A leucine on a helix of the UPF0125 protein PCNPT3_07540, from Alteromonadales, lay at the center of the site considered here. A starting nanobody covered it and the neighboring histidine with its complementarity-determining regions (CDRs), while its framework reached toward the target's N-terminus.

Target sequence: MSEMIDIEVVYGLPHKQVLLSVSVPEGSSIEQSLHLSGITQHFPQIIISEAKVGIFSRIEKLDYTLKAGDRIEIYRPLTADPKEMRKLRAAKMAQKNK

Starting nanobody: QVQLVESGGGVVQPGRSLRLSCAASGFTSNTVLMGWYRQAPGKQRELVASIVISTGSKNYADSVKGRFTISRDNSKNTMYLQMNSLKPEDTAVYYCAKFDRVTGPRYRAYWGQGTQVTVSS

In silico complex, binder last:
Amino acid sequence: MSEMIDIEVVYGLPHKQVLLSVSVPEGSSIEQSLHLSGITQHFPQIIISEAKVGIFSRIEKLDYTLKAGDRIEIYRPLTADPKEMRKLRAAKMAQKNK
Amino acid sequence: QVQLVESGGGVVQPGRSLRLSCAASGFTSNTVLMGWYRQAPGKQRELVASIVISTGSKNYADSVKGRFTISRDNSKNTMYLQMNSLKPEDTAVYYCAKFDRVTGPRYRAYWGQGTQVTVSS
């Protein structure tokens, strides 16, 4: 009845990376697919409603409608690690100046 | 055994409202998402609205934002879709769906039989 699409979810820390393949109903959003993927069982610290996400290195909204073959990239959430926060801020400033 | 039964469909004029209900038997704490999908003749089934059970976070297709509201009453194991300002483009069979965590990261989808909504003058 409903067509399913295959998508991927990727998230990682410096010493632990996970790539999940998940089949979701056609028309699913990033947010729905993140919940269905079980990524939070691997990384309980991820708060999906606050996550910064992208598709093929393009930042997207959580309500973005997925296409078959999309790979959801979860960018690292805000963290207490000062080095990572500096890198994130520098990257954001570089994108703004483009 | 999980069963979903939709109700509330019908024929209405443009600009009117309908409220769909989805009664779920066997509702469990393992449910990840519930949602409404629709399929118009000759088209693929598309998401209309969904709700994340653990957080209450709601998601809507762009075509229905501001007009449709998803909600649920956990005490009655019932999910609703309030459809306001209906348009002919909303004509479709509407299905409720329930996505349960089964084992580890996997899930199982349950679908209702569908209820017809027809918007025409």
């Amino acid at each position: 009845m409903s067509e399913m699409i295959d998508i991927e979810v990727v998230y990682g820390l410096p010493h632990k990376q996970v790539l999940l393949s998940v089949s979701v109903p056609e028309g699913s959003s990033i947010e729905q697919s993140l919940h269905l993927s079980g990524i939070t069982q691997h990384f309980p610290q991820i708060i999906i409603s606050e996550a910064k996400v992208g598709i093929f290195s393009r930042i997207e909204k959580l309500d973005y409608t997925l296409k078959a073959g999309d790979r959801i990239e979860i960018y690292r959430p805000l963290t207490a690690d000062p080095k990572e926060m500096r890198k994130l801020r520098a990257a954001k400033m570089a994108q703004k100046n483009k | 055994q999980v069963q979903l039964v939709e109700s509330g469909g019908g024929v209405v004029q443009p600009g009117r409202s309908l409220r769909l209900s989805c009664a779920a038997s066997g509702f469990t704490s393992n449910t990840v998402l519930m949602g409404w999908y629709r399929q118009a003749p000759g088209k693929q089934r598309e998401l209309v609205a969904s709700i994340v059970i653990s957080t209450g976070s709601k998601n809507y297709a762009d075509s229905v934002k501001g007009r449709f509201t998803i909600s649920r009453d956990n005490s009655k194991n019932t999910m609703y879709l309030q459809m306001n300002s209906l348009k002919p483009e909303d004509t479709a069979v509407y299905y409720c769906a329930k996505f349960d965590r089964v084992t580890g990261p996997r899930y199982r989808a349950y679908w209702g039989q569908g209820t017809q909504v027809t918007v025409s003058s």

All structures and binding effects described here were predicted by computation, and none was measured in a laboratory. Residues are numbered sequentially along each chain, without an antibody numbering scheme.

## Round 1: P105A and Y107F

The CDR3 substitutions P105A and Y107F were together computed to be unfavorable relative to the starting design, which remained the current lead. Tyr107 had rested on target Leu36 and hydrogen-bonded to the backbone of target Ser23. Phenylalanine, lacking the hydroxyl, lost that bond, although it packed against target Met4, Val22, Ser23 and Leu36. Ala105 grazed less of the target than proline had and probably loosened the loop. Either change could have been responsible.

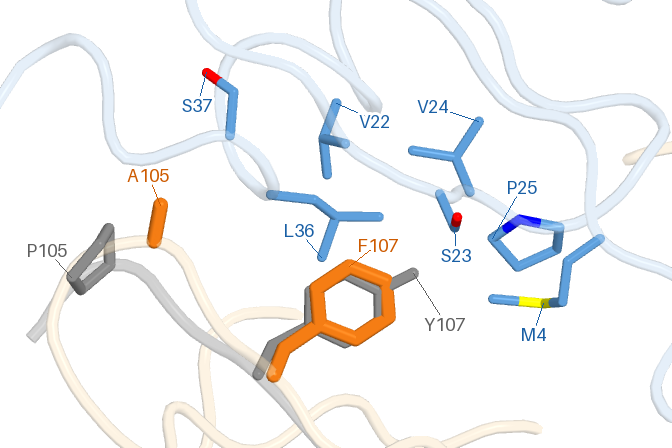
Y107F and P105A are shown near target Val22, Ser23 and Leu36, with old side chains gray, new ones orange and target residues blue. Dashes in these pictures mark polar contacts in a single prediction; some don't hold up in repeat predictions, and the text doesn't count them.

## Round 2: P105G and Y107N

At the same positions, P105G with Y107N was computed to be strongly unfavorable, and the variant could not be placed reliably on the target. Glycine may have made CDR3 too flexible, while asparagine was probably too short to span target Ser23 and Leu36 as tyrosine had.

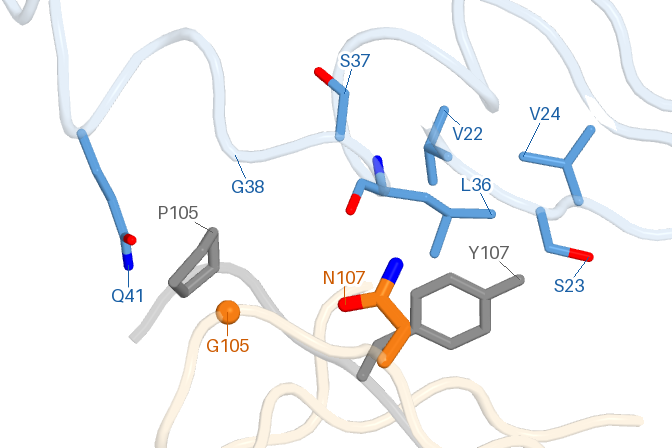
Y107N and P105G are overlaid on the earlier pose beside target Ser23, Leu36 and Gln41.

## Round 3: S50T and R101T

Combining S50T in CDR2 with R101T in CDR3 gave a strongly unfavorable computed result, with no dependable binding geometry. Ser50 had made no steady contact, but Arg101 had hydrogen-bonded to the backbone of target His35 and Leu36. Carbonyl groups near the end of a helix suit a long, positively charged donor, and threonine probably could not reach them, though its effect was not separated from that of S50T.

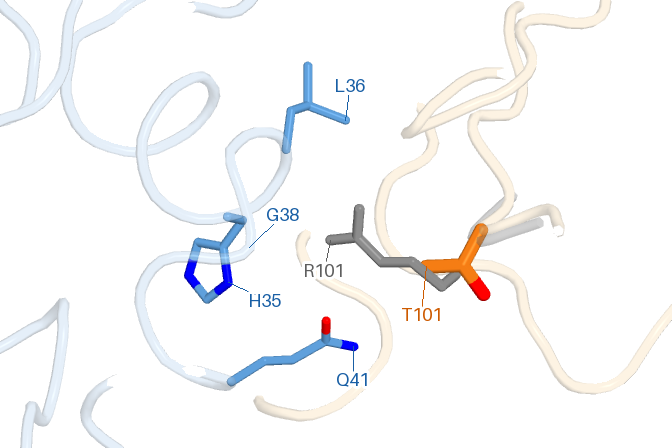
R101T is superimposed on the earlier pose near target His35 and Leu36.

## Round 4: R101H

On its own, R101H was computed to be strongly unfavorable. No convincing complex emerged, and this time the loss could be assigned to the binder's position 101. Histidine can donate hydrogen bonds, but it is shorter than arginine and mostly uncharged, so it presumably could not keep the same hold on the target backbone.

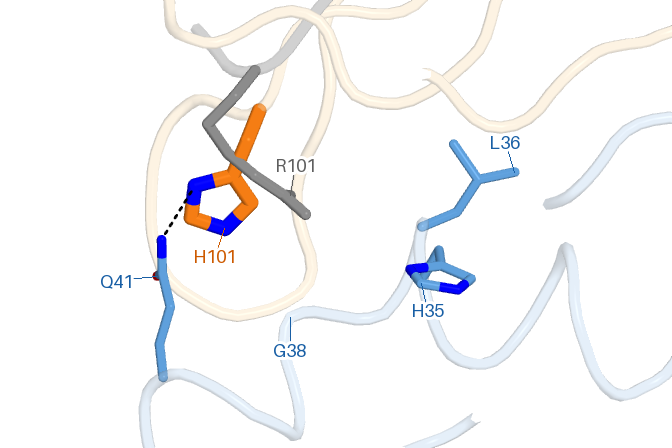
R101H is shown with target His35, Leu36, Gly38 and Gln41.

## Round 5: L33Y and R101L

For L33Y with R101L, the computed effect was highly unfavorable and the binding mode uncertain. Leu33 in CDR1 had fitted against target Gln32 and Leu36, where a tyrosine ring may have been too bulky. Leucine at 101 also removed the side-chain donors that had bonded to the target helix.

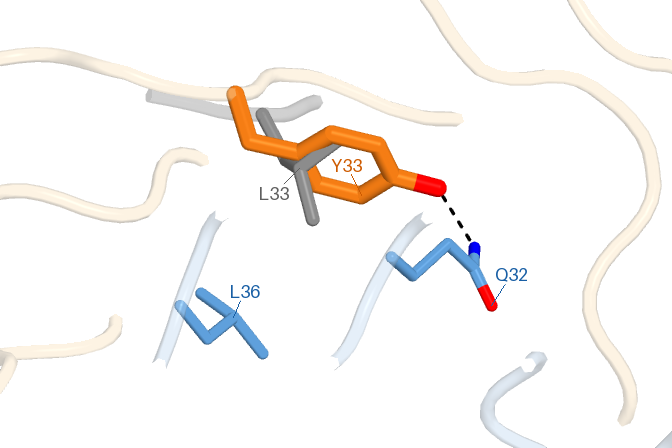
L33Y appears beside target Gln32 and Leu36.

## Round 6: V52N and R101I

The pair V52N and R101I was computed to be very unfavorable, leaving no trustworthy model of the complex. Val52 in CDR2 had offered a nonpolar surface to target His35, which asparagine would supply poorly. The loss of Arg101 might, however, have been enough by itself.

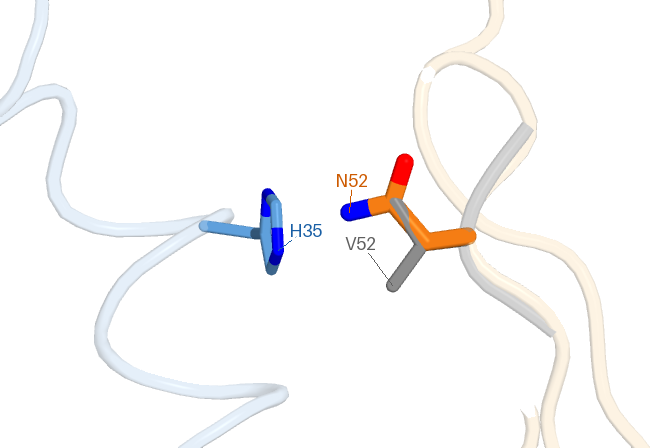
V52N is laid onto the earlier pose next to target His35.

## Round 7: V32I and T103R

Together, V32I in CDR1 and T103R in CDR3 were computed to be favorable, and this variant became the current lead. Ile32 packed against target His35 as valine had, perhaps filling the space better with its extra carbon. Neither threonine nor arginine at 103 touched the target steadily, and binder Asn59 lost its hydrogen bond to target Ser29. The contacts therefore did not clearly explain the gain or show which substitution produced it.

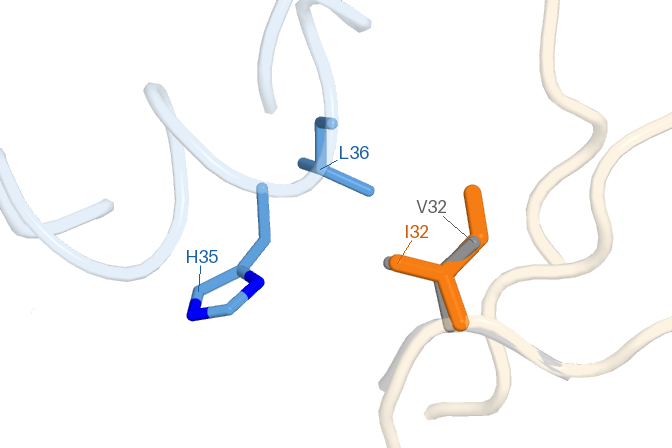
V32I is shown against target His35 and Leu36.

## Round 8: N59K

The CDR2 substitution N59K was computed to be about neutral and was not carried forward. Asn59 had only brushed target Ser29, Glu31 and Asp63. Lysine lay against target Ser29 and hydrogen-bonded to target Thr65, while binder Ser50 gained a bond to target Gln32. The cost of ordering and partly desolvating a flexible lysine may have offset these additions.

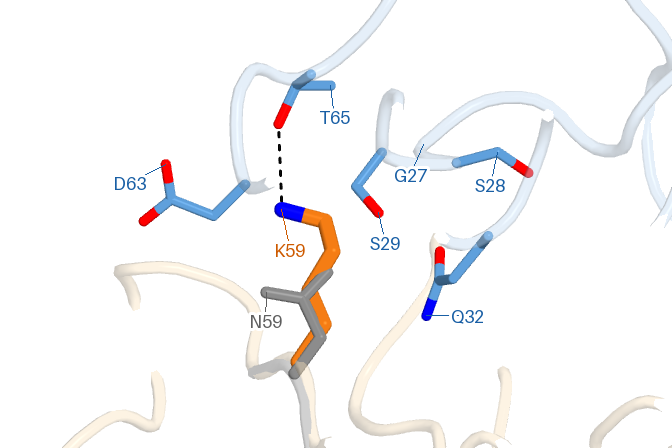
N59K is shown near target Ser29, Asp63 and Thr65, with the old binder laid onto the new pose.

## Round 9: L33H and R101K

Introducing L33H and R101K was computed to be strongly unfavorable, and the nanobody had no well-defined placement. Histidine put a polar ring where Leu33 had met target Leu36. Lysine kept the charge at 101 but lacked arginine's flat guanidinium group, which can bond to two carbonyls at once. Either difference could have mattered.

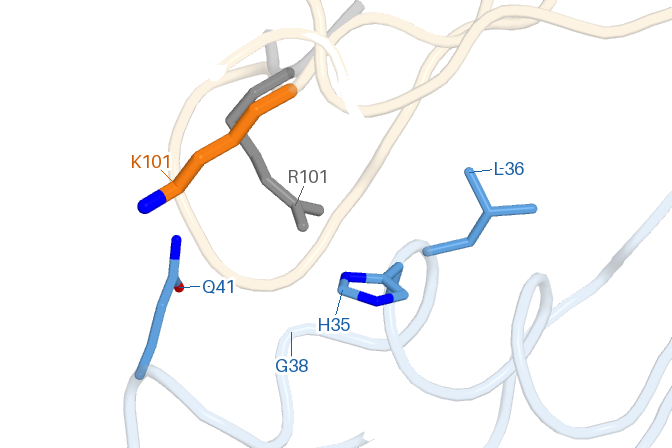
R101K is overlaid on the earlier pose by target His35 and Leu36.

## Round 10: Y107N

Y107N alone had a strongly unfavorable computed effect and yielded no reliable complex. The substitution was thus damaging even without the glycine that accompanied it in round 2. A small amide apparently could not replace a ring that both covered target Leu36 and carried a hydroxyl to the target strand at Ser23.

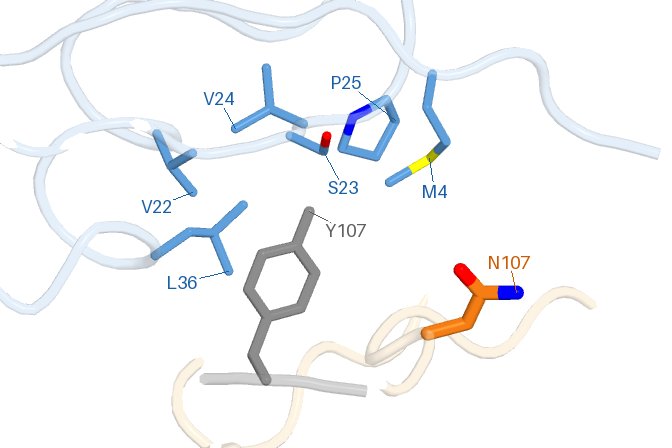
Y107N is superimposed on the earlier pose near target Val22, Ser23 and Leu36.

## Round 11: I32G

The CDR1 substitution I32G was computed to be highly unfavorable. No dependable structure of the complex was obtained, but glycine necessarily removed the side chain that had leaned on target His35. Since valine and isoleucine both made that contact, the position appeared to need nonpolar bulk, possibly also to steady the loop.

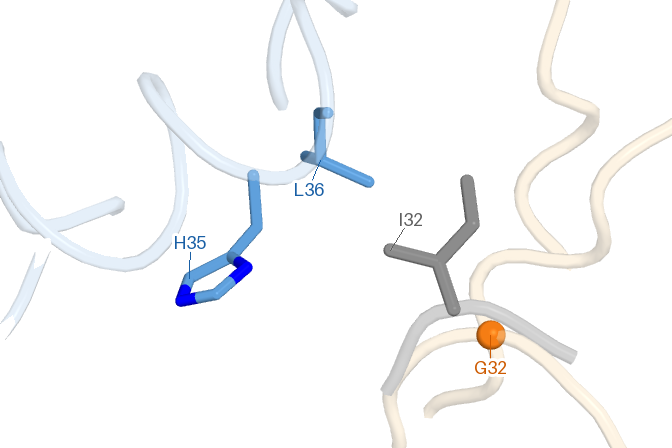
I32G is placed on the earlier pose beside target His35 and Leu36.

## Round 12: G104I

In CDR3, G104I was computed to be favorable and joined Ile32 and Arg103 in the current lead. Gly104 had made a backbone hydrogen bond to target Gln41. Isoleucine exchanged it for packing against target Gly38 and Gln41, plausibly using the room left by a target residue with no side chain. Elsewhere, binder Leu33 gained contact with target His35, and binder Asn59 with target Glu31.

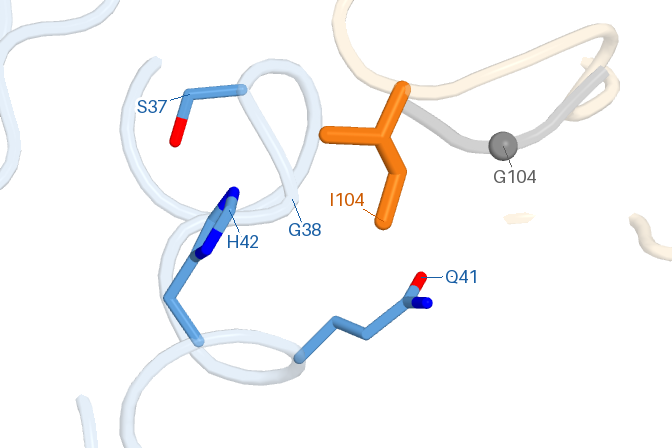
G104I is shown among target Ser37, Gly38, Gln41 and His42.

## Round 13: S50R and S57N

Two CDR2 substitutions, S50R and S57N, were jointly computed to be very unfavorable, with no credible bound arrangement. In the current lead, Ser50 just reached target Gln32 and Ser57 had no steady partner, so lost contacts explained little. Arginine may have crowded the interface near target Gln32, but its effect was not isolated.

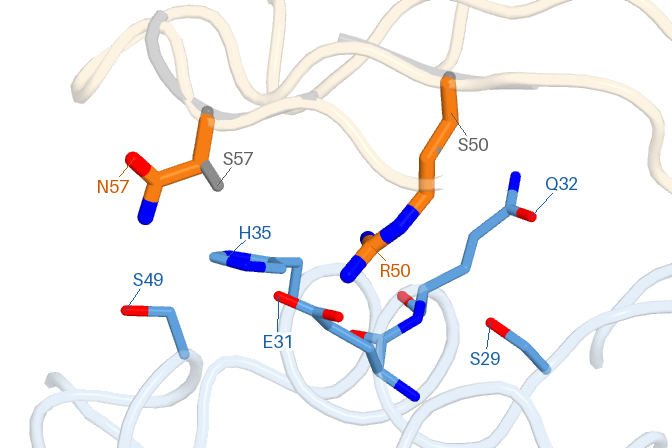
S50R and S57N are overlaid on the earlier pose near target Glu31, Gln32 and His35.

## Round 14: F99P and Y107E

When F99P was paired with Y107E, the computed outcome was strongly unfavorable and the orientation on the target unresolved. Phe99 had covered target Pro25 and Leu36, and Tyr107 had covered target Ser23 and Leu36. Both CDR3 rings were now gone. Proline may also have distorted the loop, while glutamate would have brought a charge to a largely nonpolar patch.

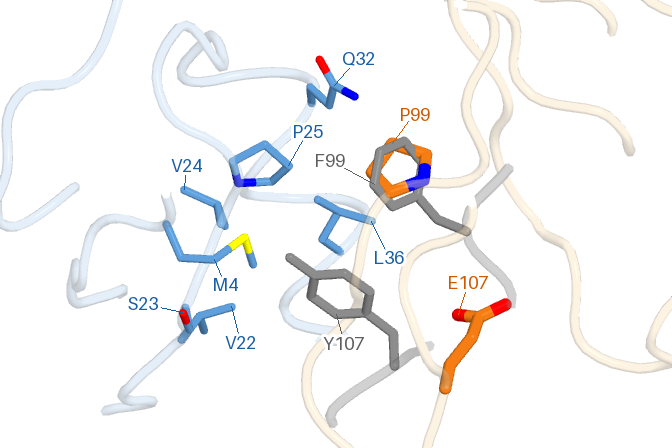
F99P and Y107E are laid onto the earlier pose by target Ser23, Pro25 and Leu36.

## Round 15: F99R

By itself, F99R was computed to be strongly unfavorable. The nanobody could not be positioned with confidence even though it kept Tyr107. Target Pro25 and Leu36 present hydrocarbon surfaces that suit a phenyl ring and probably offered little compensation for burying arginine's charge.

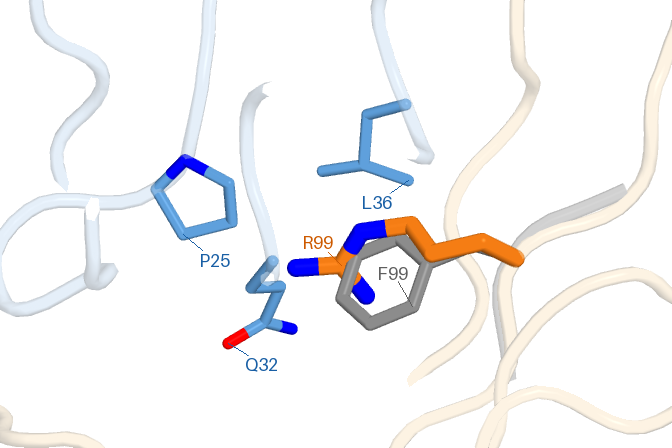
F99R is superimposed on the earlier pose with target Pro25, Gln32 and Leu36.

## Round 16: N59L

N59L produced a favorable computed change and was incorporated into the current lead. Asparagine at this CDR2 position had packed only against target Glu31, whereas leucine met target Gln32 as well. Both target residues have polar tips on nonpolar stems, and leucine probably exploited those stems. The lysine of round 8 had instead engaged target Ser29 and Thr65, without net benefit.

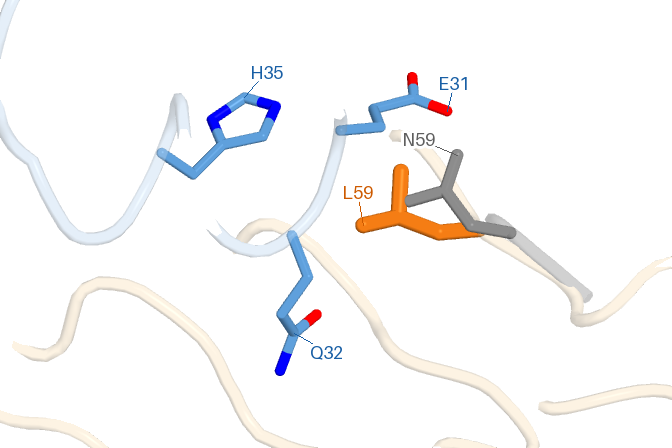
N59L is shown beside target Glu31, Gln32 and His35.

## Round 17: S50L

The single substitution S50L was computed to be highly unfavorable, and no reliable binding mode remained. In the current lead, Ser50 hydrogen-bonded to target Gln32. Leucine removed the hydroxyl and added bulk, suggesting a tight, polar site. The earlier threonine and arginine variants fitted this reading, although each had carried a second substitution.

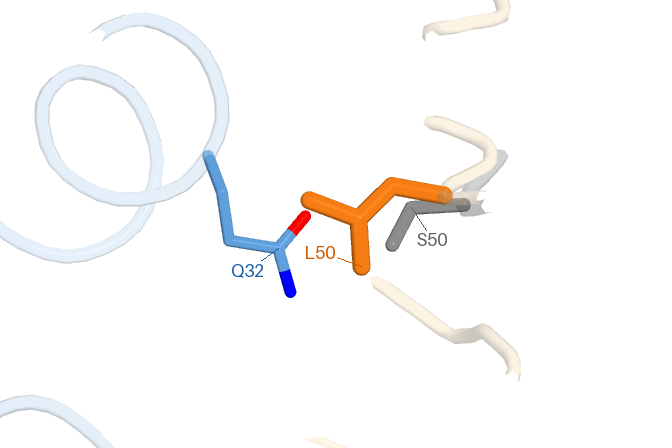
S50L is overlaid on the earlier pose next to target Gln32.

## Round 18: L59N and I104L

The reversion L59N, combined with I104L, was computed to be strongly unfavorable. Asn59 hydrogen-bonded to target Glu31 but gave up leucine's packing on the helix. Leu104 kept contact with target Gln41 and lost target Gly38, and binder Tyr107 no longer packed against target Ser23. Undoing round 16 probably explained part of the loss, and its size suggested that isoleucine's branching near the backbone mattered too.

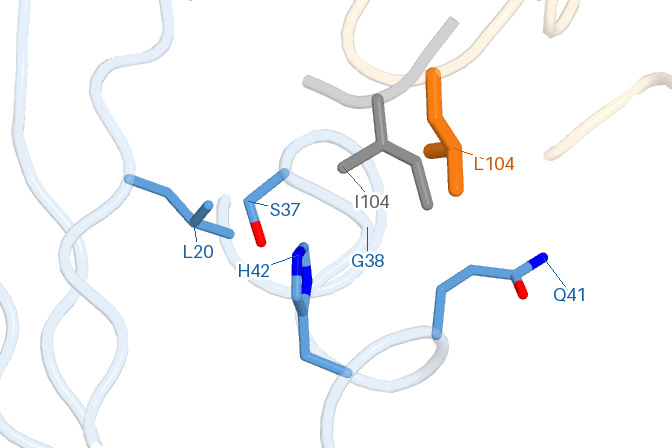
I104L is shown with target Leu20, Gly38, Gln41 and His42.

## The resulting design

The best design of the series came from round 16 and carried V32I, N59L, T103R and G104I. Its interface was modelled with confidence, and its binding was computed to be far more favorable than that of the start.

Final nanobody: QVQLVESGGGVVQPGRSLRLSCAASGFTSNTILMGWYRQAPGKQRELVASIVISTGSKLYADSVKGRFTISRDNSKNTMYLQMNSLKPEDTAVYYCAKFDRVRIPRYRAYWGQGTQVTVSS

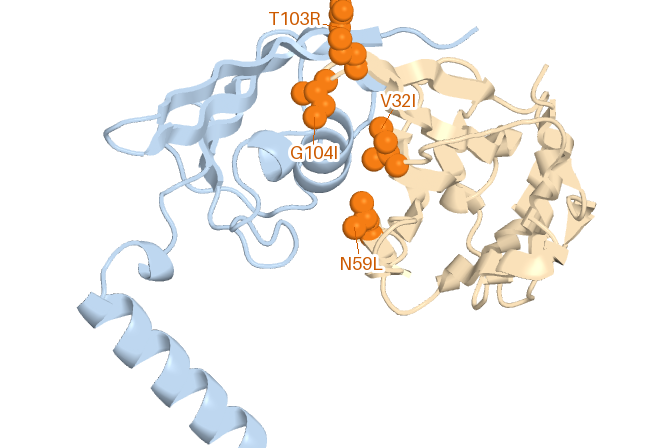
The whole final complex is shown with the target pale blue, the binder pale orange and the side chains that differ from the start as orange spheres.

Overall, the predictions favored a binder that surrounded target His35 and Leu36 with nonpolar side chains and anchored itself by hydrogen bonds to the target backbone. On the binder, this meant Arg101 at the end of the target helix, Tyr107 bridging helix and strand, and Phe99 over target Pro25 and Leu36. Branched aliphatic residues at 32, 33, 52 and 59 lined the helix, Ile104 covered target Gly38 and Gln41, and a small, polar Ser50 met target Gln32. Framework contacts, including Tyr37 and Trp111 on target Pro25 and a salt bridge from Lys65 to target Asp63, were present but never varied. The predictions argued against replacing Arg101, exchanging the rings at 99 or 107 for charged or small polar groups, removing the side chain at 32, or enlarging the one at 50.